The starting design is a nanobody against a DUF4364 family protein from a Clostridiaceae bacterium. It meets the target with all three CDRs and part of its framework. Every structure and binding outcome here is computed, not measured.

Target: MSNSQLPNAKLIILYILQKLPGISATDLMKQSIDSLYMDYFMFSQAKDELLRDHLMIESVRKGETRKNASGHPVALCDITPEGQSVLNRLLPTLPTAALSYLTAEASKSVINIKKSTEIRAYFEPDADGHYNVHMILKEGERIVANITLNAPTERIAEQMCTRWKSATSDIYATLINQLSEST

Starting nanobody: QVQLVESGGGLVQTGDSLRLSCAASGRTFSISSMGWFRQAPGKERELVAAIKWSGGSTYYADFAKGRFTISRDNAKNMLYLRMSSLKPEDTAVYYCAADVKERIGGKPKHILYWGQGTQVTVSS

The two are predicted to dock like this:
């Protein structure tokens, strides 16, 4: 393992984490190795050092049903604020070809992640002649959002379902930003 | 296309030394790196040591530095791990692994091959 290869491997891993928050440990490994800038042993070393230095985290979500090759629940990976700061400072040192590849692969992975996401919306009348609108976002087996709102008419309930299905990410992000932000 | 067979595991006492061996066969000319992982009960597999098959540069996990030595014999397609000053926390199944560069669908890919594992048990 050459000295120049290990620092680049770490930056590549951090870049993938920035672009794909919550990527599984298995998918992180596959993308990193498919870049051809590291093998399995270099990836393992780089990831261990990133975890040791608190530049990334790896955790198992409550209720995770997917299993890794060891038979254990799949872990999800995220960059830390410290890791983001290191990445921002050192990204210009990464070869241009590596950045171009990683940018292209990150775009493909966003599409694949959307395909594994379940977006569901439906409504039902209630006892008062209004409608209960159910809007659900699942990521694999994990429920990311499960929202029930009352709508006064069938027309409004139908529009809410249509908008949820067509603009899920924007609506979810708006809700999170509003609920987590100090005004 | 690459088979790996470990040997040399067993029951030893704290402070003992042990040498693990791994015989590689098949399309061994495609091996880029080899190394050892270990898995203790209830834990994830963790990297112990690795060696580039060409050039021979090595890596050791922090827990292995100063106690473990990885080496290779390319002519015999053998990988070795000499473990000294063994501790009860070194108790695990040790797996030989090989990183092989292959072309799949016209694209170069790294494929990781595993041995069956050899048990190392270190008693107090």
């Amino acid at each position: 393992m050459s000295n120049s290869q290990l620092p680049n491997a770490k930056l590549i891993i951090l870049y993938i984490l920035q672009k794909l928050p919550g990527i599984s440990a298995t998918d992180l490994m596959k993308q990193s190795i498919d870049s051809l800038y590291m093998d399995y042993f270099m990836f393992s070393q780089a990831k261990d050092e990133l975890l040791r230095d608190h530049l990334m985290i790896e955790s198992v979500r409550k209720g995770e049903t997917r299993k890794n090759a060891s038979g254990h629940p799949v872990a999800l990976c995220d960059i830390t604020p410290e890791g983001q700061s290191v990445l921002n400072r050192l990204l210009p040192t990464l070869p241009t070809a590596a950045l171009s590849y990683l940018t292209a692969e990150a775009s493909k992975s966003v599409i694949n992640i959307k395909k594994s996401t379940e977006i569901r919306a439906y409504f039902e009348p209630d006892a008062d002649g209004h409608y209960n609108v159910h809007m659900i976002l699942k990521e694999g087996e994990r429920i990311v959002a499960n929202i029930t709102l009352n709508a006064p008419t069938e027309r409004i309930a139908e529009q809410m379902c249509t908008r949820w299905k067509s603009a899920t990410s924007d609506i979810y992000a708006t809700l999170i930003n509003q609920l987590s932000e100090s005004t | 296309q690459v088979q790996l067979v470990e040997s040399g595991g067993g029951l030893v006492q704290t402070g003992d030394s042990l040498r693990l061996s791994c015989a590689a066969s098949g399309r061994t000319f495609s091996i880029s790196s080899m190394g050892w992982f270990r898995q203790a009960p209830g834990k994830e597999r963790e990297l112990v040591a690795a060696i580039k098959w060409s050039g021979g540069s090595t890596y050791y996990a922090d827990f292995a530095k100063g106690r473990f030595t990885i080496s290779r014999d390319n002519a015999k397609n053998m990988l070795y791990l000499r473990m000294s000053s063994l501790k009860p926390e070194d108790t695990a199944v040790y797996y030989c692994a090989a990183d092989v560069k292959e072309r799949i669908g016209g694209k170069p890919k790294h494929i990781l091959y595993w041995g069956q594992g050899t048990q190392v048990t270190v008693s107090s």

Numbering is sequential along each chain. Binder residues S33, F37, L47, A50, A97 and D99 surround the target's F41, while CDR3 also covers target I33, L36, D39 and Y40. Binder K52, D62 and K109 form salt bridges with target D39, R52 and D34, respectively. Each step edits the baseline, the best design so far.

## Step 1: A50Y and L112Y

A50 in CDR2 rests against target F41, and L112 in CDR3 against target Y40. Do A50Y and L112Y damage the interface?

Prediction: Yes, binding likely suffers, and the baseline stays. Both tyrosines keep those contacts, and Y50 adds a hydrogen bond to target Q45. The contacts do not explain the decline.

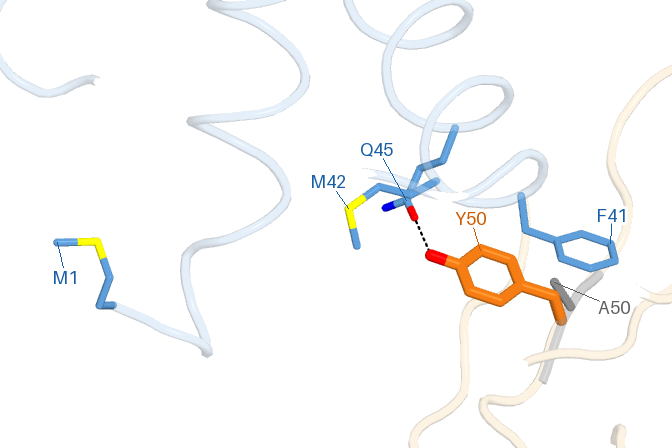
A50Y near target F41 and Q45, with the old side chain gray, the new one orange and target residues blue. The close-ups each come from a single predicted structure, whose polar contacts are dashed; some don't hold up in repeat predictions, and the text doesn't count them.

## Step 2: M34W and H110N

M34 in CDR1 grazes target F41, while H110 in CDR3 lies against target I33, D39 and Y40. Gain, loss or no change from M34W and H110N?

Prediction: Loss. W34 remains peripheral, N110 no longer reaches target Y40, and binder K109 loses its salt bridge. Asparagine may cover this patch less well than a ring.

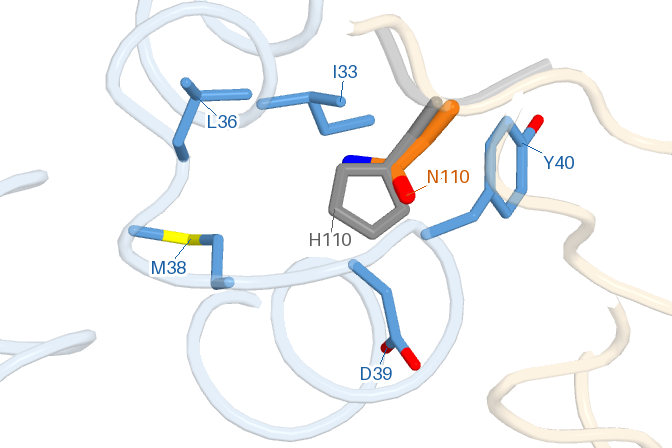
H110N beside target I33, D39 and Y40.

## Step 3: D99Y and K109H

In CDR3, D99 touches target F41 and hydrogen-bonds to the backbone of target Y40, but sits against the like-charged target D39. K109 pairs with target D34. Do D99Y and K109H impair binding?

Prediction: Yes, severely, and no reliable binding arrangement emerges. Tyrosine may be too bulky for position 99, and histidine is a poor substitute for lysine's charge.

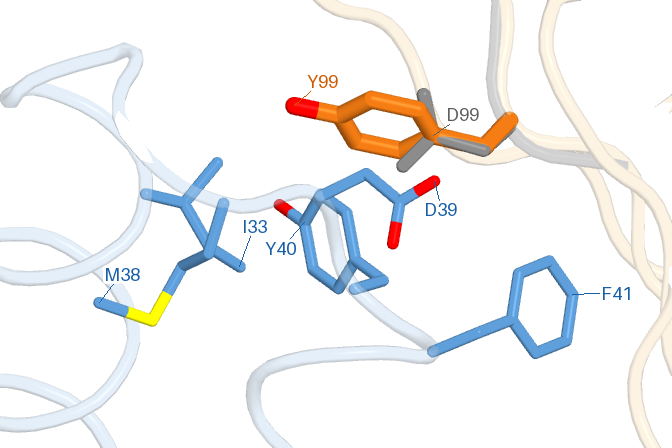
D99Y overlaid on the baseline pose, near target D39, Y40 and F41.

## Step 4: A50Y and D99S

A50 touches target F41, and D99 presses against target D39 and F41. Do A50Y and D99S harm the interface?

Prediction: No, they likely benefit binding, and both enter the baseline. Y50 contacts target F41 and Q45, hydrogen-bonding to the latter. S99 hydrogen-bonds to target D39, plausibly turning repulsion into attraction. Binder H110 picks up target L36, while the K109 salt bridge disappears. Neither edit is tested alone, so the credit is shared.

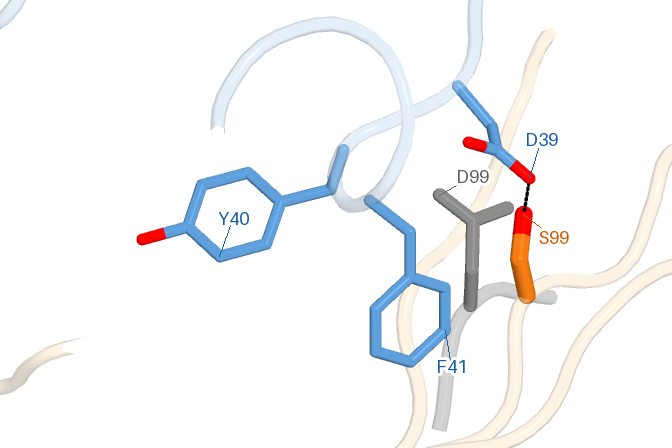
D99S beside target D39, Y40 and F41.

## Step 5: Y50A and H110R

Y50 spans target F41 and Q45, and H110 meets target I33, L36 and D39. Gain, loss or no change from Y50A and H110R?

Prediction: A large loss, with the binder's placement uncertain. Alanine gives up the tyrosine's hydrogen bond, but the starting design manages without it, so arginine may also fit poorly on this partly hydrophobic patch.

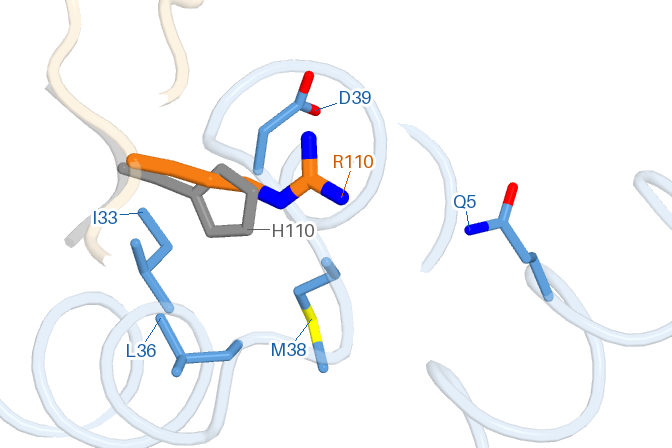
H110R overlaid on the baseline pose, near target I33, L36 and D39.

## Step 6: S33T and Y50I

S33 in CDR1 hydrogen-bonds to target D39 and touches target F41, while Y50 bridges target F41 and Q45. Do S33T and Y50I weaken binding?

Prediction: Yes, greatly, and no dependable complex forms. Threonine retains a hydroxyl, whereas isoleucine lacks both tyrosine's ring and its hydroxyl, making Y50I the likelier cause.

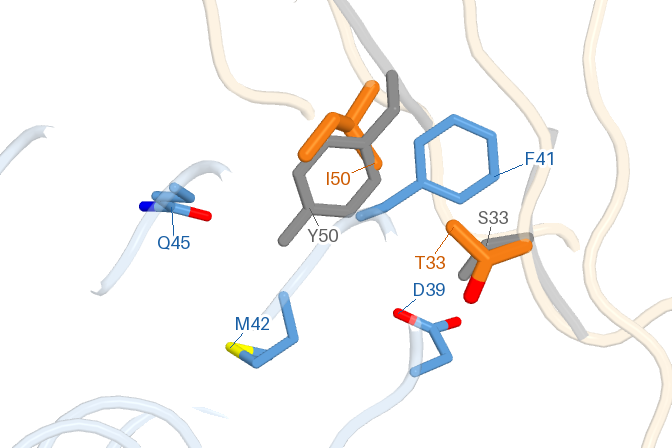
S33T and Y50I overlaid on the baseline pose, near target D39, F41 and Q45.

## Step 7: S32D and Y59D

S32 in CDR1 brushes target D39, and Y59 in CDR2 leans on target Q45. Do S32D and Y59D damage the interface?

Prediction: Yes, binding likely suffers badly, with no trustworthy orientation. Both edits bring negative charge toward an acidic surface, which may repel it.

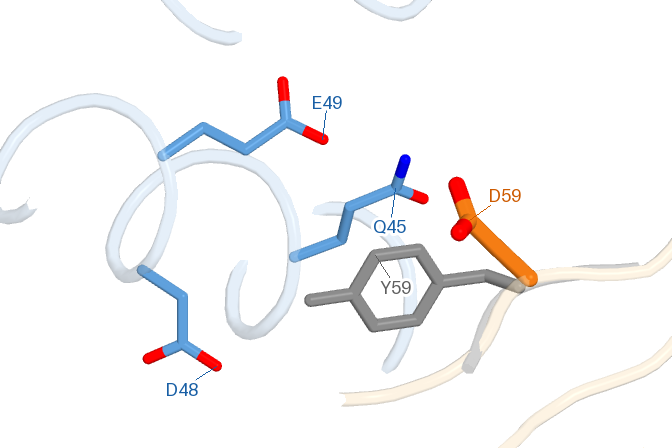
Y59D overlaid on the baseline pose, near target Q45, D48 and E49.

## Step 8: Y50W and L112W

Y50 contacts target F41 and Q45, and L112 now touches target Y40 and F41. Gain, loss or no change from Y50W and L112W?

Prediction: A steep loss, leaving the fit unresolved. Two tryptophans may overcrowd the space around the target's aromatic pair.

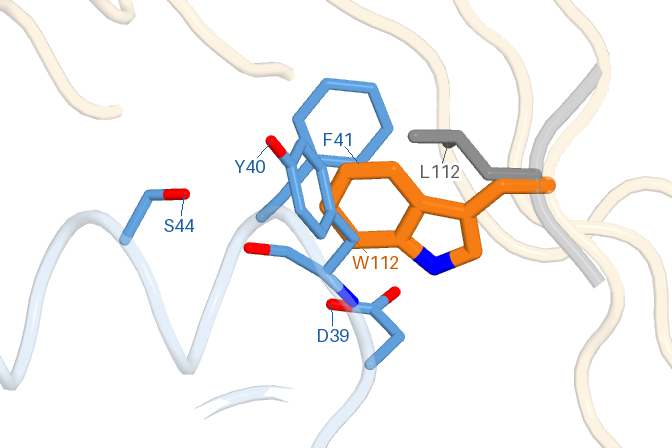
L112W overlaid on the baseline pose, near target Y40 and F41.

## Step 9: Y59N and S99R

Y59 rests on target Q45, while S99 hydrogen-bonds to target D39 and touches target F41. Do Y59N and S99R impair binding?

Prediction: Yes, sharply, and the binder finds no convincing position. Arginine could in principle pair with target D39, but like tyrosine it may be too large for position 99.

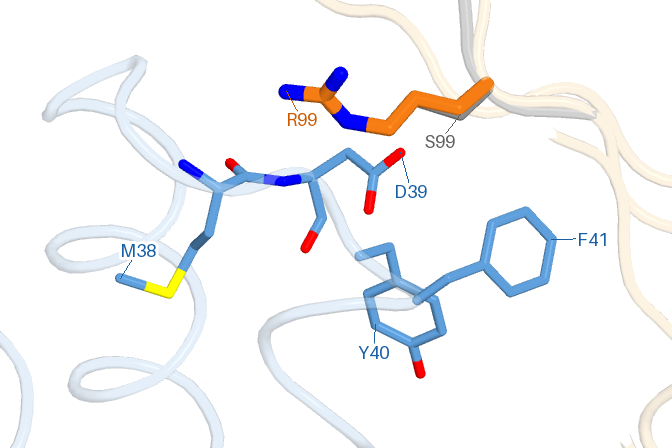
S99R overlaid on the baseline pose, near target D39, Y40 and F41.

## Step 10: G35W and Y59L

G35 in CDR1 lies just within reach of target F41, and Y59 contacts target Q45. Do G35W and Y59L hurt the interface?

Prediction: Yes, binding likely falls a long way, and the geometry is unreliable. Tryptophan may fill room that target F41 needs, though Y59L could contribute.

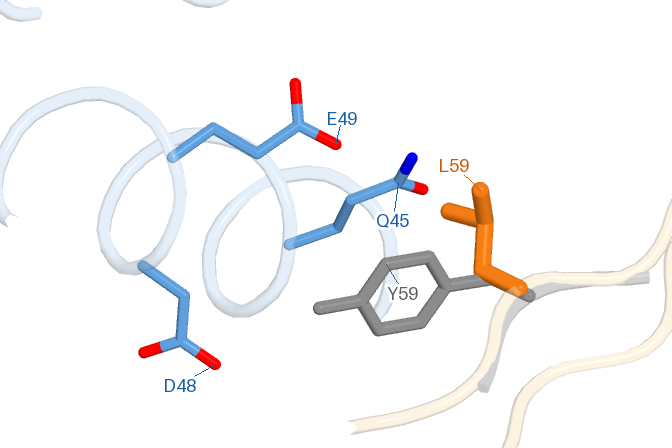
Y59L overlaid on the baseline pose, near target Q45, D48 and E49.

## Step 11: S33T and P108L

S33 meets target D39 and F41, and P108 in CDR3 sits against target L36. Gain, loss or no change from S33T and P108L?

Prediction: Gain, and both edits carry forward. T33 keeps the hydrogen bond to target D39 and the contact with target F41. L108 only skims target L36, and binder L47 loses target F41, so the contacts offer no clear explanation. Threonine's tolerance here points further toward Y50I as the problem in step 6.

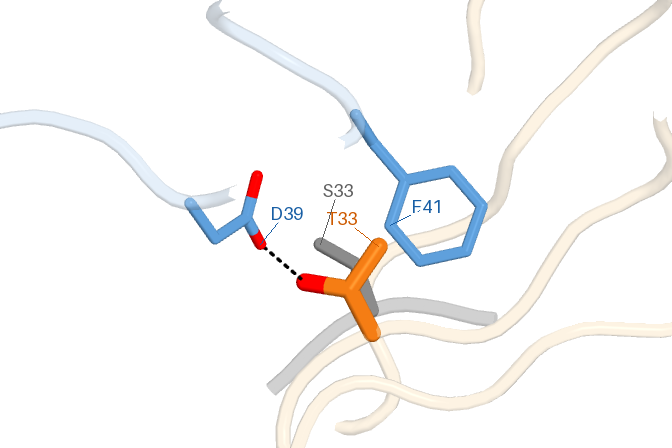
S33T beside target D39 and F41.

## Step 12: G35S and L108Q

G35 has only slight contact with target F41, as does L108 with target L36. Do G35S and L108Q impair binding?

Prediction: Yes, heavily, with no credible docking arrangement. Even serine may crowd position 35, or polar glutamine may suit the target's leucine poorly.

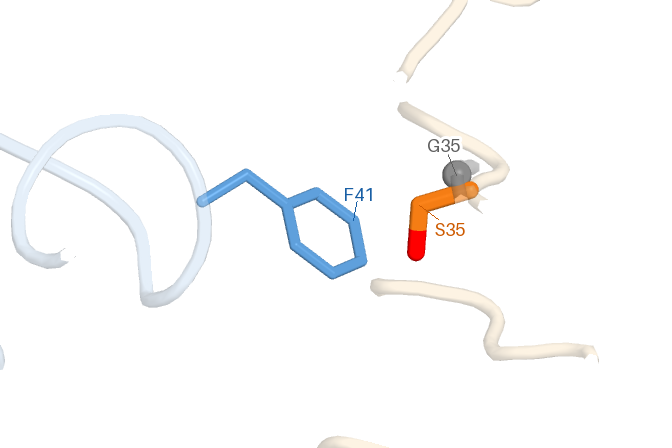
G35S beside target F41.

## Step 13: T33I and G35I

T33 hydrogen-bonds to target D39 and touches target F41, which G35 grazes. Do T33I and G35I damage the interface?

Prediction: Yes, binding likely drops steeply, and the placement is again doubtful. Isoleucine at 33 has no hydroxyl to offer. Every replacement of G35 so far accompanies a large loss, suggesting a need for glycine, although each comes with another edit.

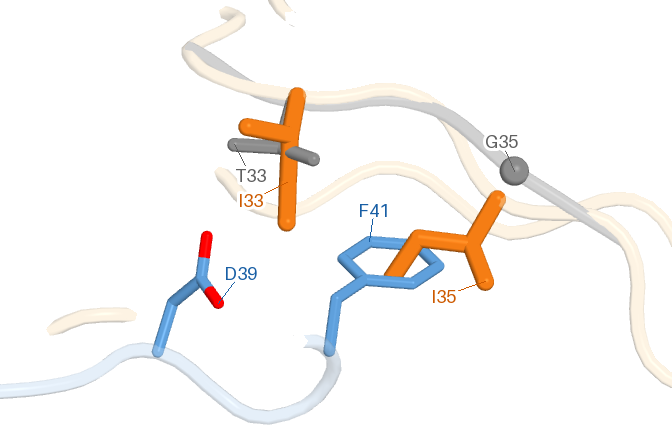
T33I and G35I overlaid on the baseline pose, near target D39 and F41.

## Step 14: G55M and Y59S

G55 in CDR2 makes no consistent target contact, while Y59 lies against target Q45. Gain, loss or no change from G55M and Y59S?

Prediction: Gain, and both join the baseline. M55 has no lasting contact either, S59 hardly reaches target Q45, and binder L108 settles against target L36. The cause is unclear, but position 59 appears not to need a ring, so the earlier losses there may owe much to the accompanying edits.

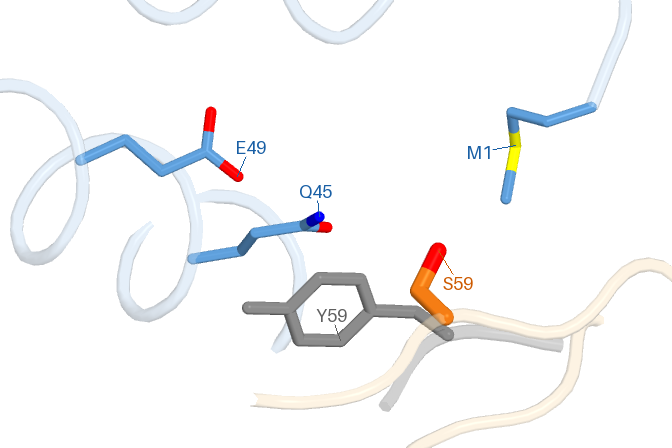
Y59S near target M1, Q45 and E49.

## Step 15: S59W and H110Y

S59 skims target Q45, and H110 covers target I33, L36 and D39. Do S59W and H110Y impair binding?

Prediction: Yes, binding is impaired, and the baseline stands. W59 presses on target Q45, and Y110 adds target M38. Binder L47 regains target F41, while binder F37 loses target S44. The larger rings may shift the binder's seating despite the added contact.

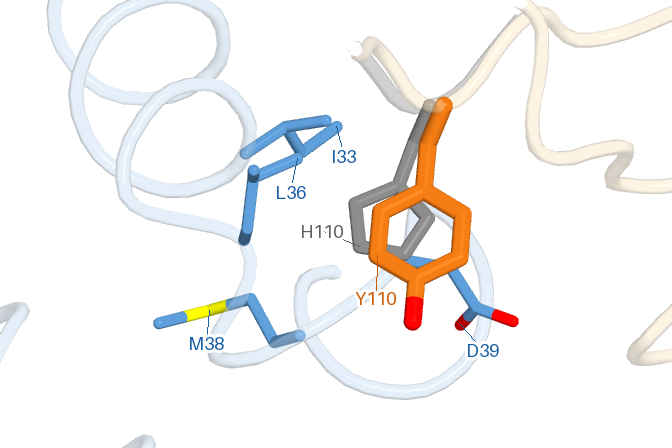
H110Y near target I33, L36, M38 and D39, with the baseline binder overlaid on the new pose.

## What the target wants

The best design comes from step 14 and carries S33T, A50Y, G55M, Y59S, D99S and P108L. It is predicted to bind far better than the start, with a confidently modelled interface.

Final nanobody: QVQLVESGGGLVQTGDSLRLSCAASGRTFSISTMGWFRQAPGKERELVAYIKWSMGSTSYADFAKGRFTISRDNAKNMLYLRMSSLKPEDTAVYYCAASVKERIGGKLKHILYWGQGTQVTVSS

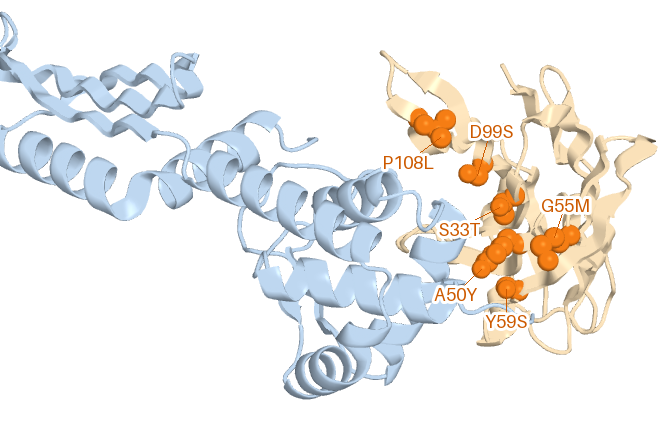
The final complex, with the target pale blue, the binder pale orange and side chains that differ from the start as orange spheres.

The predictions favor a close fit around the target's helical Y40 and F41, supplied by binder F37, Y50, A97, L112 and W114. Tyrosine suits position 50, where it also hydrogen-bonds to target Q45. Beside target D39, they favor small, neutral hydroxyl side chains: threonine at 33, which keeps a hydrogen bond, and serine at 99.

Binder H110 and L108 cover the patch around target L36, and no tested replacement of histidine comes out ahead. In the framework, L47 rests on target S44 and Q45, E44 hydrogen-bonds to target N68 and H72, and D62 pairs with target R52.

The predictions argue against any side chain at 35, bulk at 99 or 112, losing the hydroxyl at 33, and added negative charge near the target's acidic residues. Because every step pairs two edits, these preferences for single positions remain inferences.